User: The target is steroid Delta-isomerase from Comamonas testosteroni: MNTPEHMTAVVQRYVAALNAGDLDGIVALFADDATVEDPVGSEPRSGTAAIREFYANSLKLPLAVELTQEVRAVANEAAFAFTVSFEYQGRKTVVAPIDHFRFNGAGKVVSMRALFGEKNIHAGA
The starting nanobody is: QLQLVESGGGLVQAGGSMRLSCAASRNVLQYAVGWHRQAPGKQRELVAKIIFGIPDYADSVKGRFTISRDNTKNTVYLQMNSLKVEDTAVYYCAAGEFAEELTYWGQGTQVTVSS

Computed backbone of the complex, before any changes:
């Protein structure tokens, strides 16, 4: 059963694993048949191998990830606002998405969709 | 699969301007998207790329070329000003999920700069 507490804990583990560069910890949160659409409208990544590759690429840079509001968790879904900060070519960059998780009956993430557009990317600080 | 279609190439006089467009079939906001060119008898070289809103230019085009994107159209543009005969090449749009790994390429568009 996907309680709000369970779903919030999964979001918190996702954030912690990104901060730690813990690729295995990230991948373990997803169902084997999960999809990642990051951002929404991009080519979806499907299945463990594609999801692992996506996050391995993301972790090539050290990330600082921070929840900016409380996690919304209801039914089998969670949404969360957060920031991802990193340095690219000497420039500090901040991306401020809202991510959405849908959970399966086993409590694994079966769908992740990241909502952000150009207005949510800040470079040059 | 992500597809990239270039347009805007052609013939232009030296000193002139031209804008290339690269239409992407999907959202490429997280991708590094850019332009490479290949002149006859030369190796393909980076011209410009953009990721996270940060452009990067080859030294030979700095100050003359500008890369930009219109996310509402999933389109990346290369504005080429003060064109030189040396800019004559086939220009390829390319994209990848991280800056150094370009896995999607367009078919190329010819740019010819006449003296």
């Amino acid at each position: 059963m996907n309680t709000p507490e369970h779903m919030t804990a999964v979001v918190q583990r996702y954030v912690a694993a990104l901060n730690a560069g813990d690729l295995d910890g990230i991948v373990a949160l997803f169902a084997d048949d999960a999809t990642v659409e990051d951002p929404v409208g991009s080519e979806p990544r499907s299945g463990t191998a594609a999801i692992r590759e996506f996050y391995a690429n993301s972790l090539k840079l050290p990330l600082a990830v921070e929840l900016t509001q409380e996690v919304r968790a209801v039914a089998n879904e969670a949404a969360f606002a957060f920031t991802v900060s990193f340095e690219y070519q000497g420039r500090k960059t901040v991306v401020a998405p809202i991510d959405h998780f849908r959970f399966n009956g086993a409590g694994k993430v079966v769908s992740m969709r990241a909502l952000f557009g150009e207005k949510n990317i800040h470079a040059g600080a | 699969q992500l597809q990239l279609v270039e347009s805007g190439g052609g013939l232009v006089q030296a000193g002139g301007s031209m804008r290339l467009s690269c239409a992407a079939s999907r959202n490429v906001l997280q991708y590094a998207v850019g332009w490479h060119r290949q002149a006859p008898g030369k190796q393909r070289e980076l011209v410009a790329k953009i990721i996270f809103g940060i452009p990067d230019y080859a030294d030979s085009v700095k100050g003359r070329f500008t890369i930009s994107r219109d996310n509402t159209k999933n389109t990346v543009y290369l504005q080429m000003n003060s064109l030189k005969v040396e800019d004559t090449a086939v220009y390829y749009c390319a994209a990848g999920e991280f800056a150094e790994e370009l896995t999607y390429w367009g078919q190329g568009t010819q740019v010819t700069v006449s003296s």
How does it sit?

Expert: Every structure and outcome here is a computed prediction, not a laboratory measurement. Numbering is sequential along each chain. In CDR1, R26 and N27 hold the target's V40–E43 loop, while L29 lies against target F116 and I121. CDR2's I51 and F52 meet the target's strands around Y88. In CDR3, E97 forms a salt bridge with target R45, and F98 rests on target K60 and L61.

User: What does N27E do?

Expert: It ranks far lower. N27 hydrogen-bonds to the backbone of target V40 and G41, where a longer, charged side chain may fit poorly. That is uncertain, since the new design has no reliable placement.

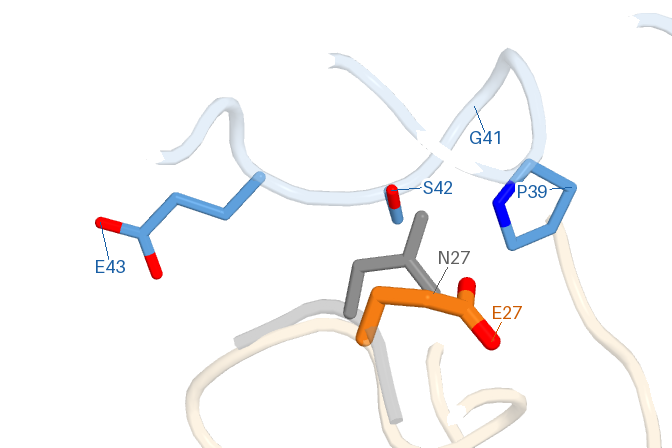
N27E near target G41 and S42, with the old binder overlaid on the new pose: old side chain gray, new orange, target blue. Throughout, dashed lines are the polar contacts of just the one model drawn; the text counts only contacts that most of the models share.

User: And R26T, K49T and F98W together?

Expert: They are predicted to be deleterious. W98 reaches target N57, S58 and F86, but T26 cannot keep the salt bridge to target E43, and N27 loses its bond to target V40. K49 had little contact to lose. No single swap can be blamed.

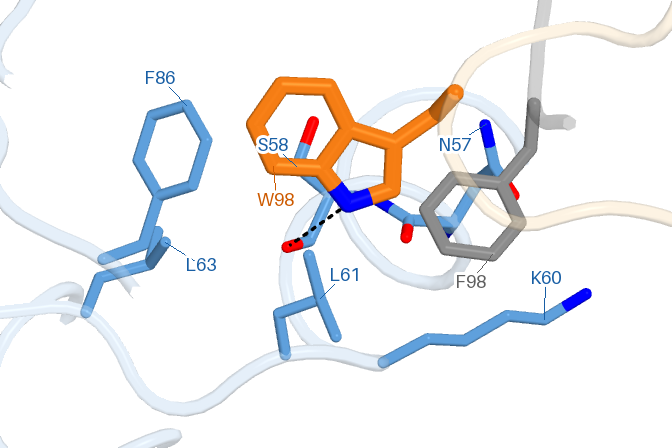
F98W beside target N57, S58, L61 and F86.

User: How about I51F?

Expert: This ranks higher and becomes the working design. Both side chains touch target Y88, but a ring may suit that aromatic neighbor better. Binder F52 also trades target Y88 for V95.

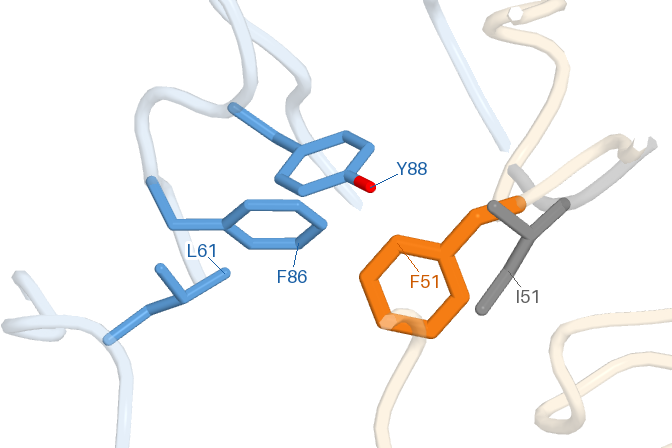
I51F beside target F86 and Y88.

User: What of F52L, F98V and A99G?

Expert: The design ranks much lower. L52 loses target V95 and F116, V98 no longer lies against target K60 and L61, and G99 leaves target Y88. Shrinking all three probably removes too much nonpolar contact.

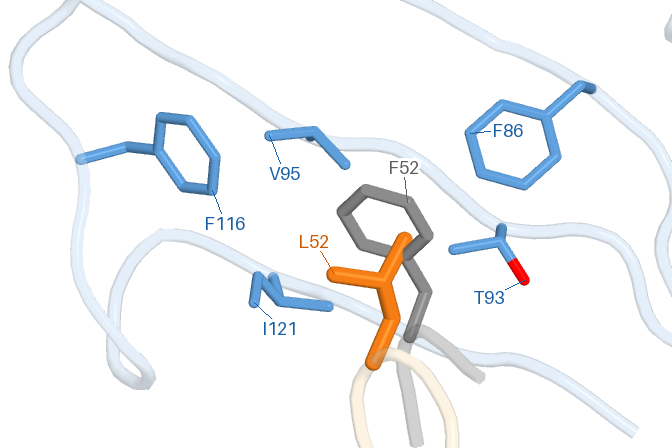
F52L among target F86, V95, F116 and I121.

User: G53T, I54L and E97D?

Expert: Together they are predicted to be neutral, so they are not kept. L54 still meets target Y88 and R91, D97 preserves the salt bridge to target R45, and T53 only grazes target I121.

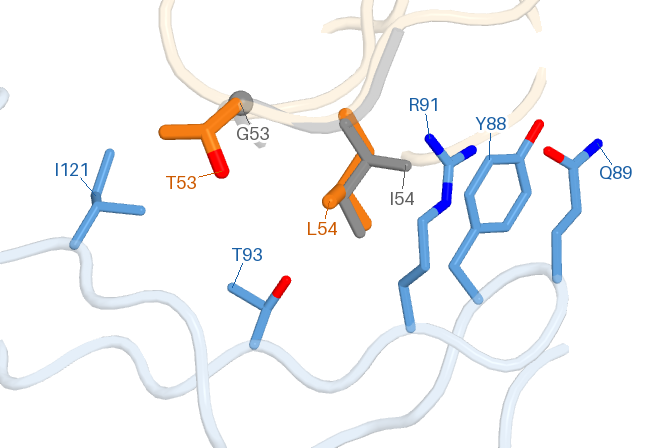
I54L and G53T near target Y88, R91 and I121.

User: What happens with K49Y, F52Y and D56T?

Expert: The ranking hardly moves, and the working design stays. Y49 hydrogen-bonds to target Y88 and Q89, and T56 retains the bond to Q89. Y52 keeps most of the hydrophobic patch but loses target F116, so gains and losses may cancel.

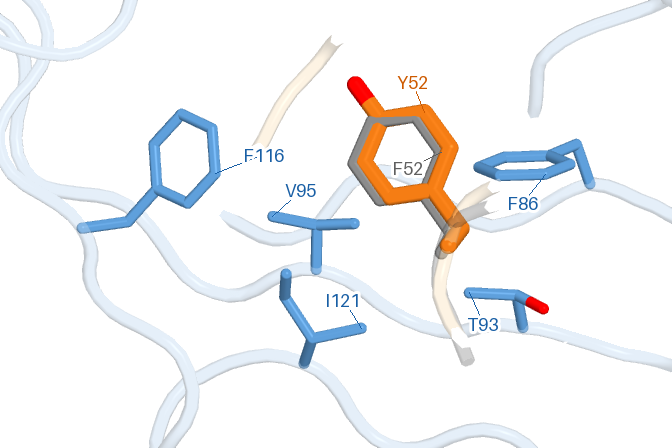
F52Y among target F86, V95, F116 and I121.

User: And I54L alone?

Expert: It ranks slightly higher and is carried forward. Leucine adds target T93 and A123 to the existing Y88 and R91 contacts. Branching farther from the backbone may let the loop settle closer, as the backbones of binder F52 and P55 now bond to target T93 and R91.

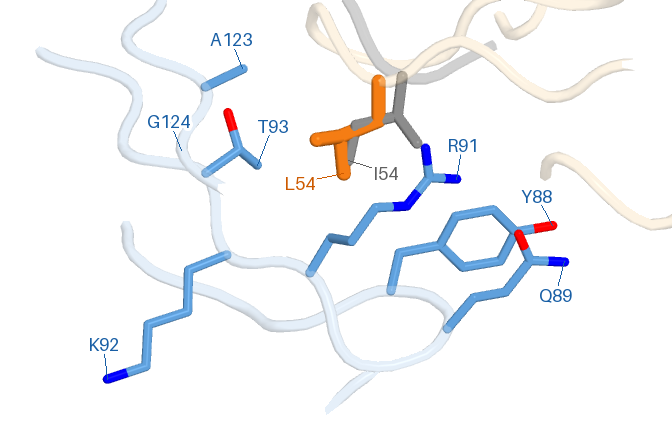
I54L beside target Y88, R91, T93 and A123.

User: What about Q30A, E97D and A99G?

Expert: The design ranks about level and is set aside. A30 and G99 largely withdraw from target P39 and Y88, respectively, while D97 still pairs with target R45. The shorter acid again looks tolerable.

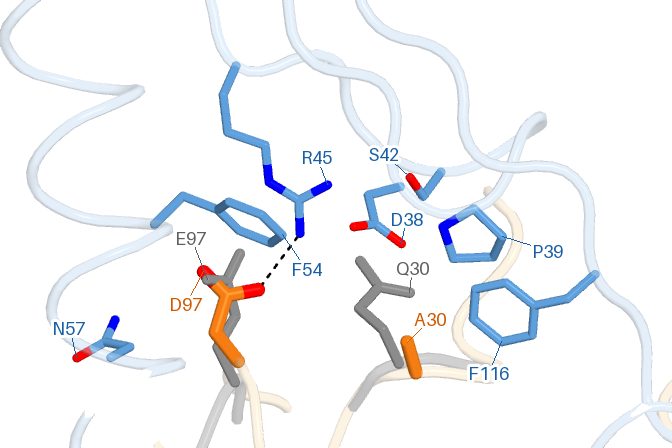
E97D and Q30A near target P39, R45 and N57.

User: How does A32V fare?

Expert: It ranks lower. A32 has no stable contact, and valine only brushes target Y88, while binder N27 loses its hydrogen bonds to target V40 and G41. The added bulk may displace CDR1.

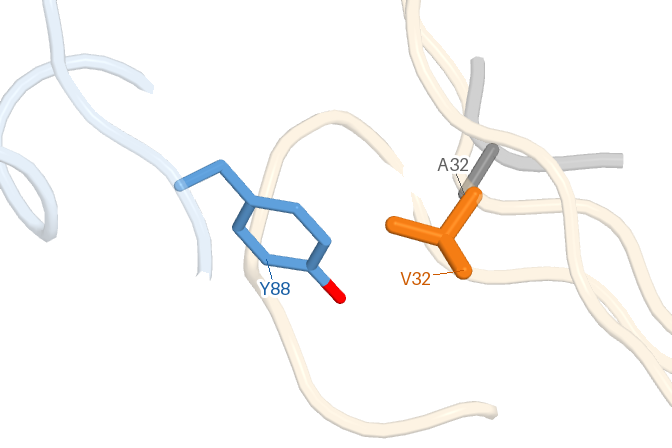
A32V near target Y88.

User: And F98I?

Expert: This swap is predicted to be neutral and is not retained. Position 98 exchanges target K60 and L61 for N57, suggesting that its ring is dispensable.

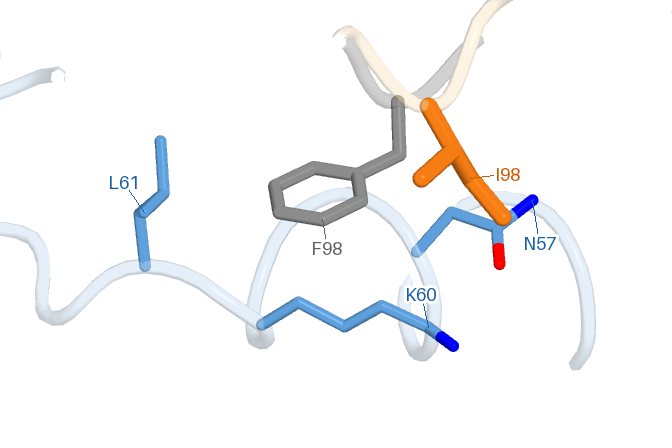
F98I near target N57, K60 and L61.

User: What if F98I comes with A99G and L102P?

Expert: That combination is predicted to be beneficial and becomes the working design. I98 now lies against target Y88 and bonds through its backbone to target K60, while binder Y31 gains a hydrogen bond to target R45. Neither G99 nor P102 makes steady contact. Flexible glycine and rigid proline may reshape CDR3, but their contributions cannot be separated.

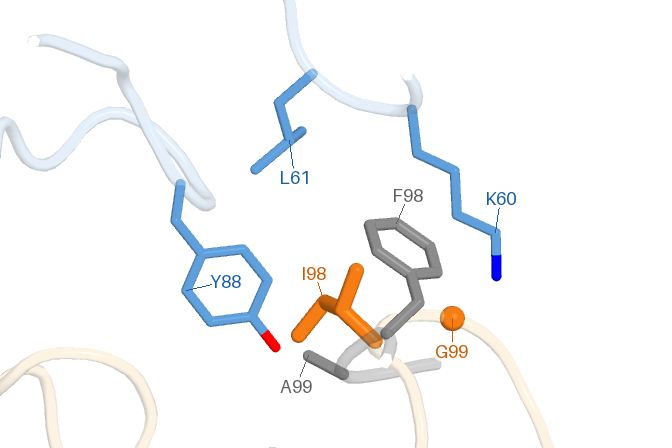
F98I and A99G near target K60, L61 and Y88.

User: Q30A, F52L and G53I?

Expert: The rank is essentially unchanged, so nothing carries forward. A30 loosens its contact with target P39, and L52 keeps only target I121. I53 settles against target I121, H122 and A123, perhaps compensating.

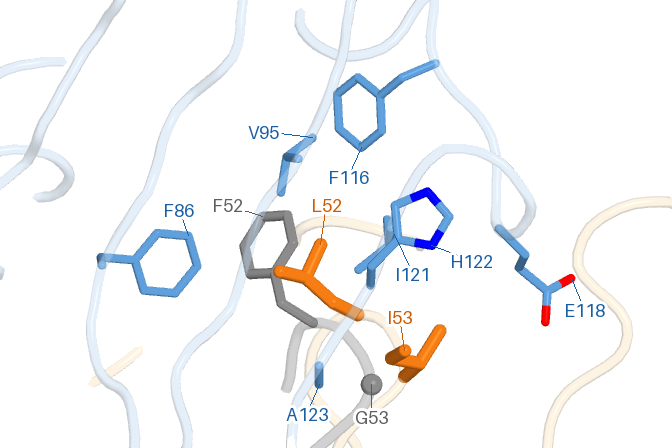
F52L and G53I near target F86, I121, H122 and A123.

User: And F52L with G53V and I98V?

Expert: This design ranks lower. L52 gives up target V95, F116 and the backbone bond to T93, while V98 loses its bond to target K60. V53 touches only target I121, apparently too little to offset the losses.

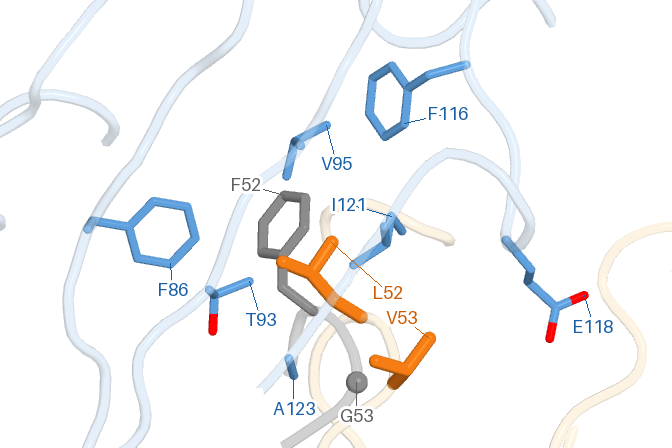
F52L and G53V near target V95, F116 and I121.

User: What does F52L do by itself?

Expert: It is predicted to be deleterious. Leucine keeps target F86, V95 and I121 but misses F116, suggesting that the larger ring fills this hydrophobic patch better.

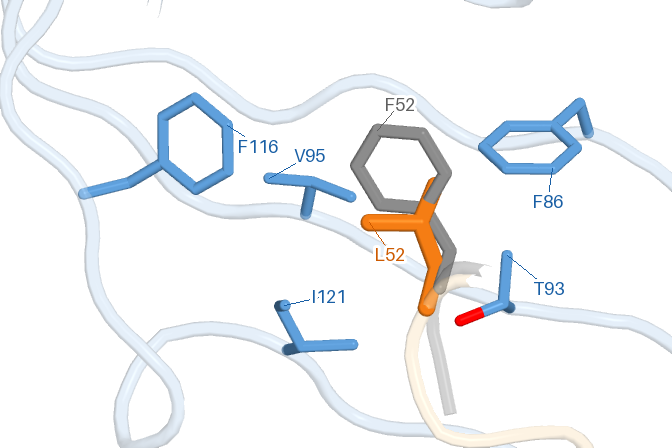
F52L among target F86, V95, F116 and I121.

User: How about R26L, G53M and I98Y?

Expert: They rank far below the working design. L26 forfeits the salt bridge to target E43, M53 lies against the target's charged E118, and Y98 shifts from target K60 and Y88 to N57 and S58. Any of these could contribute.

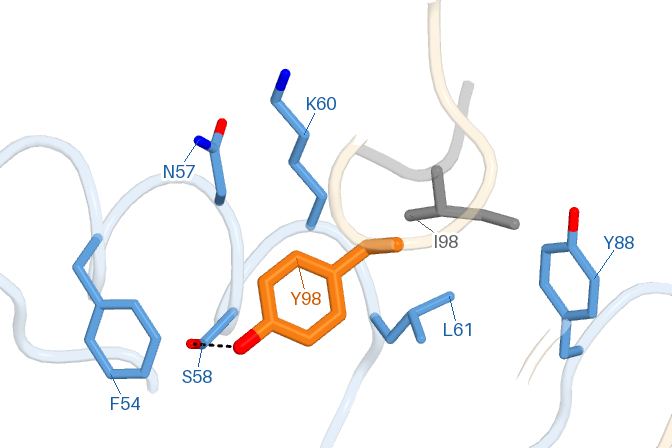
I98Y near target N57, S58, K60 and Y88.

User: Q30F, L54I and I98F?

Expert: The set is predicted to be strongly deleterious. F30 gains target D38, F54 and F116, but binder I54 loses target Y88 and T93, and F98 also leaves Y88. Binder R26 loses its salt bridge too, so the added packing may come at the expense of the wider fit.

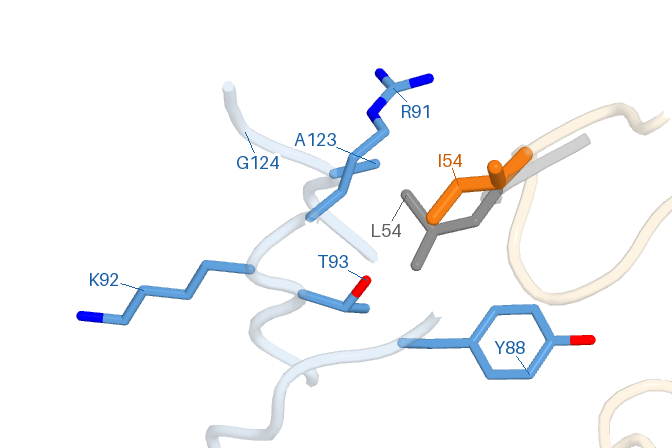
L54I beside target Y88, R91, T93 and A123.

User: What about E97H?

Expert: It ranks far lower. Histidine still touches target N57 but loses the hydrogen bond to it and the salt bridge to target R45. Binder R26 also parts from target E43. Since designs with aspartate hold level, negative charge seems to be what matters here.

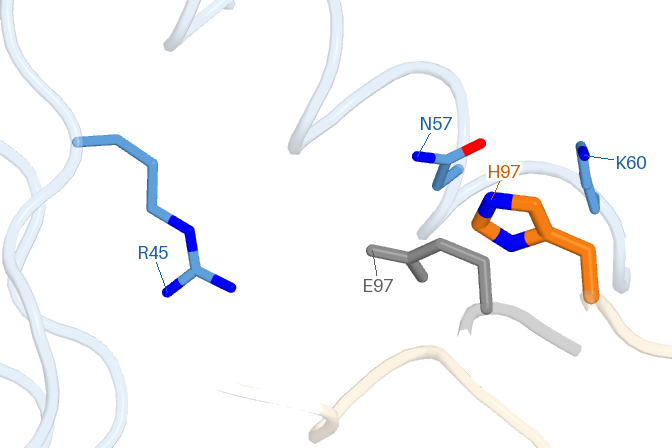
E97H near target R45 and N57.

User: Which design is best overall?

Expert: The one carrying I51F, I54L, F98I, A99G and L102P ranks far above the start, with a confidently predicted interface: QLQLVESGGGLVQAGGSMRLSCAASRNVLQYAVGWHRQAPGKQRELVAKIFFGLPDYADSVKGRFTISRDNTKNTVYLQMNSLKVEDTAVYYCAAGEIGEEPTYWGQGTQVTVSS

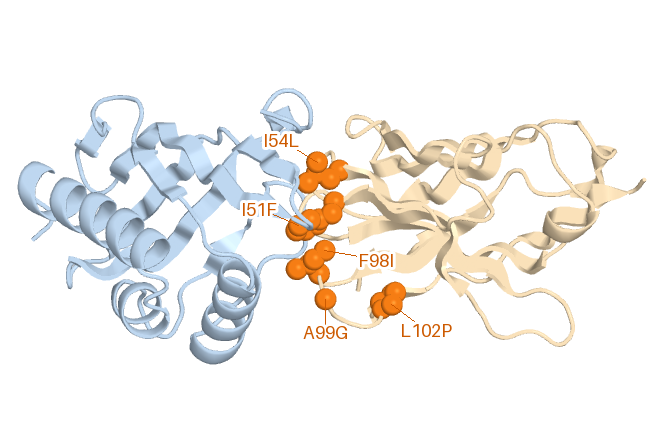
The final complex, with target pale blue, binder pale orange and changed side chains as orange spheres.

User: What does this target want from a binder?

Expert: The predictions favor a hydrophobic CDR2 against the target's strands: F51 on target F86 and Y88, an aromatic ring at 52 against target F86, V95, F116 and I121, and, by a slight margin, leucine at 54.

They also favor polar anchors: N27 on the backbone of target V40 and G41, an acid at 97 facing target R45, and probably R26 facing target E43, though R26 is never swapped alone. In CDR3, they prefer I98, G99 and P102 as a set.

The swaps to avoid are N27E, A32V, E97H and F52L on its own. Tryptophan and tyrosine at 98 are suspect too, though they appear only alongside other swaps. Extra contacts seem to offer little when the polar anchors are lost.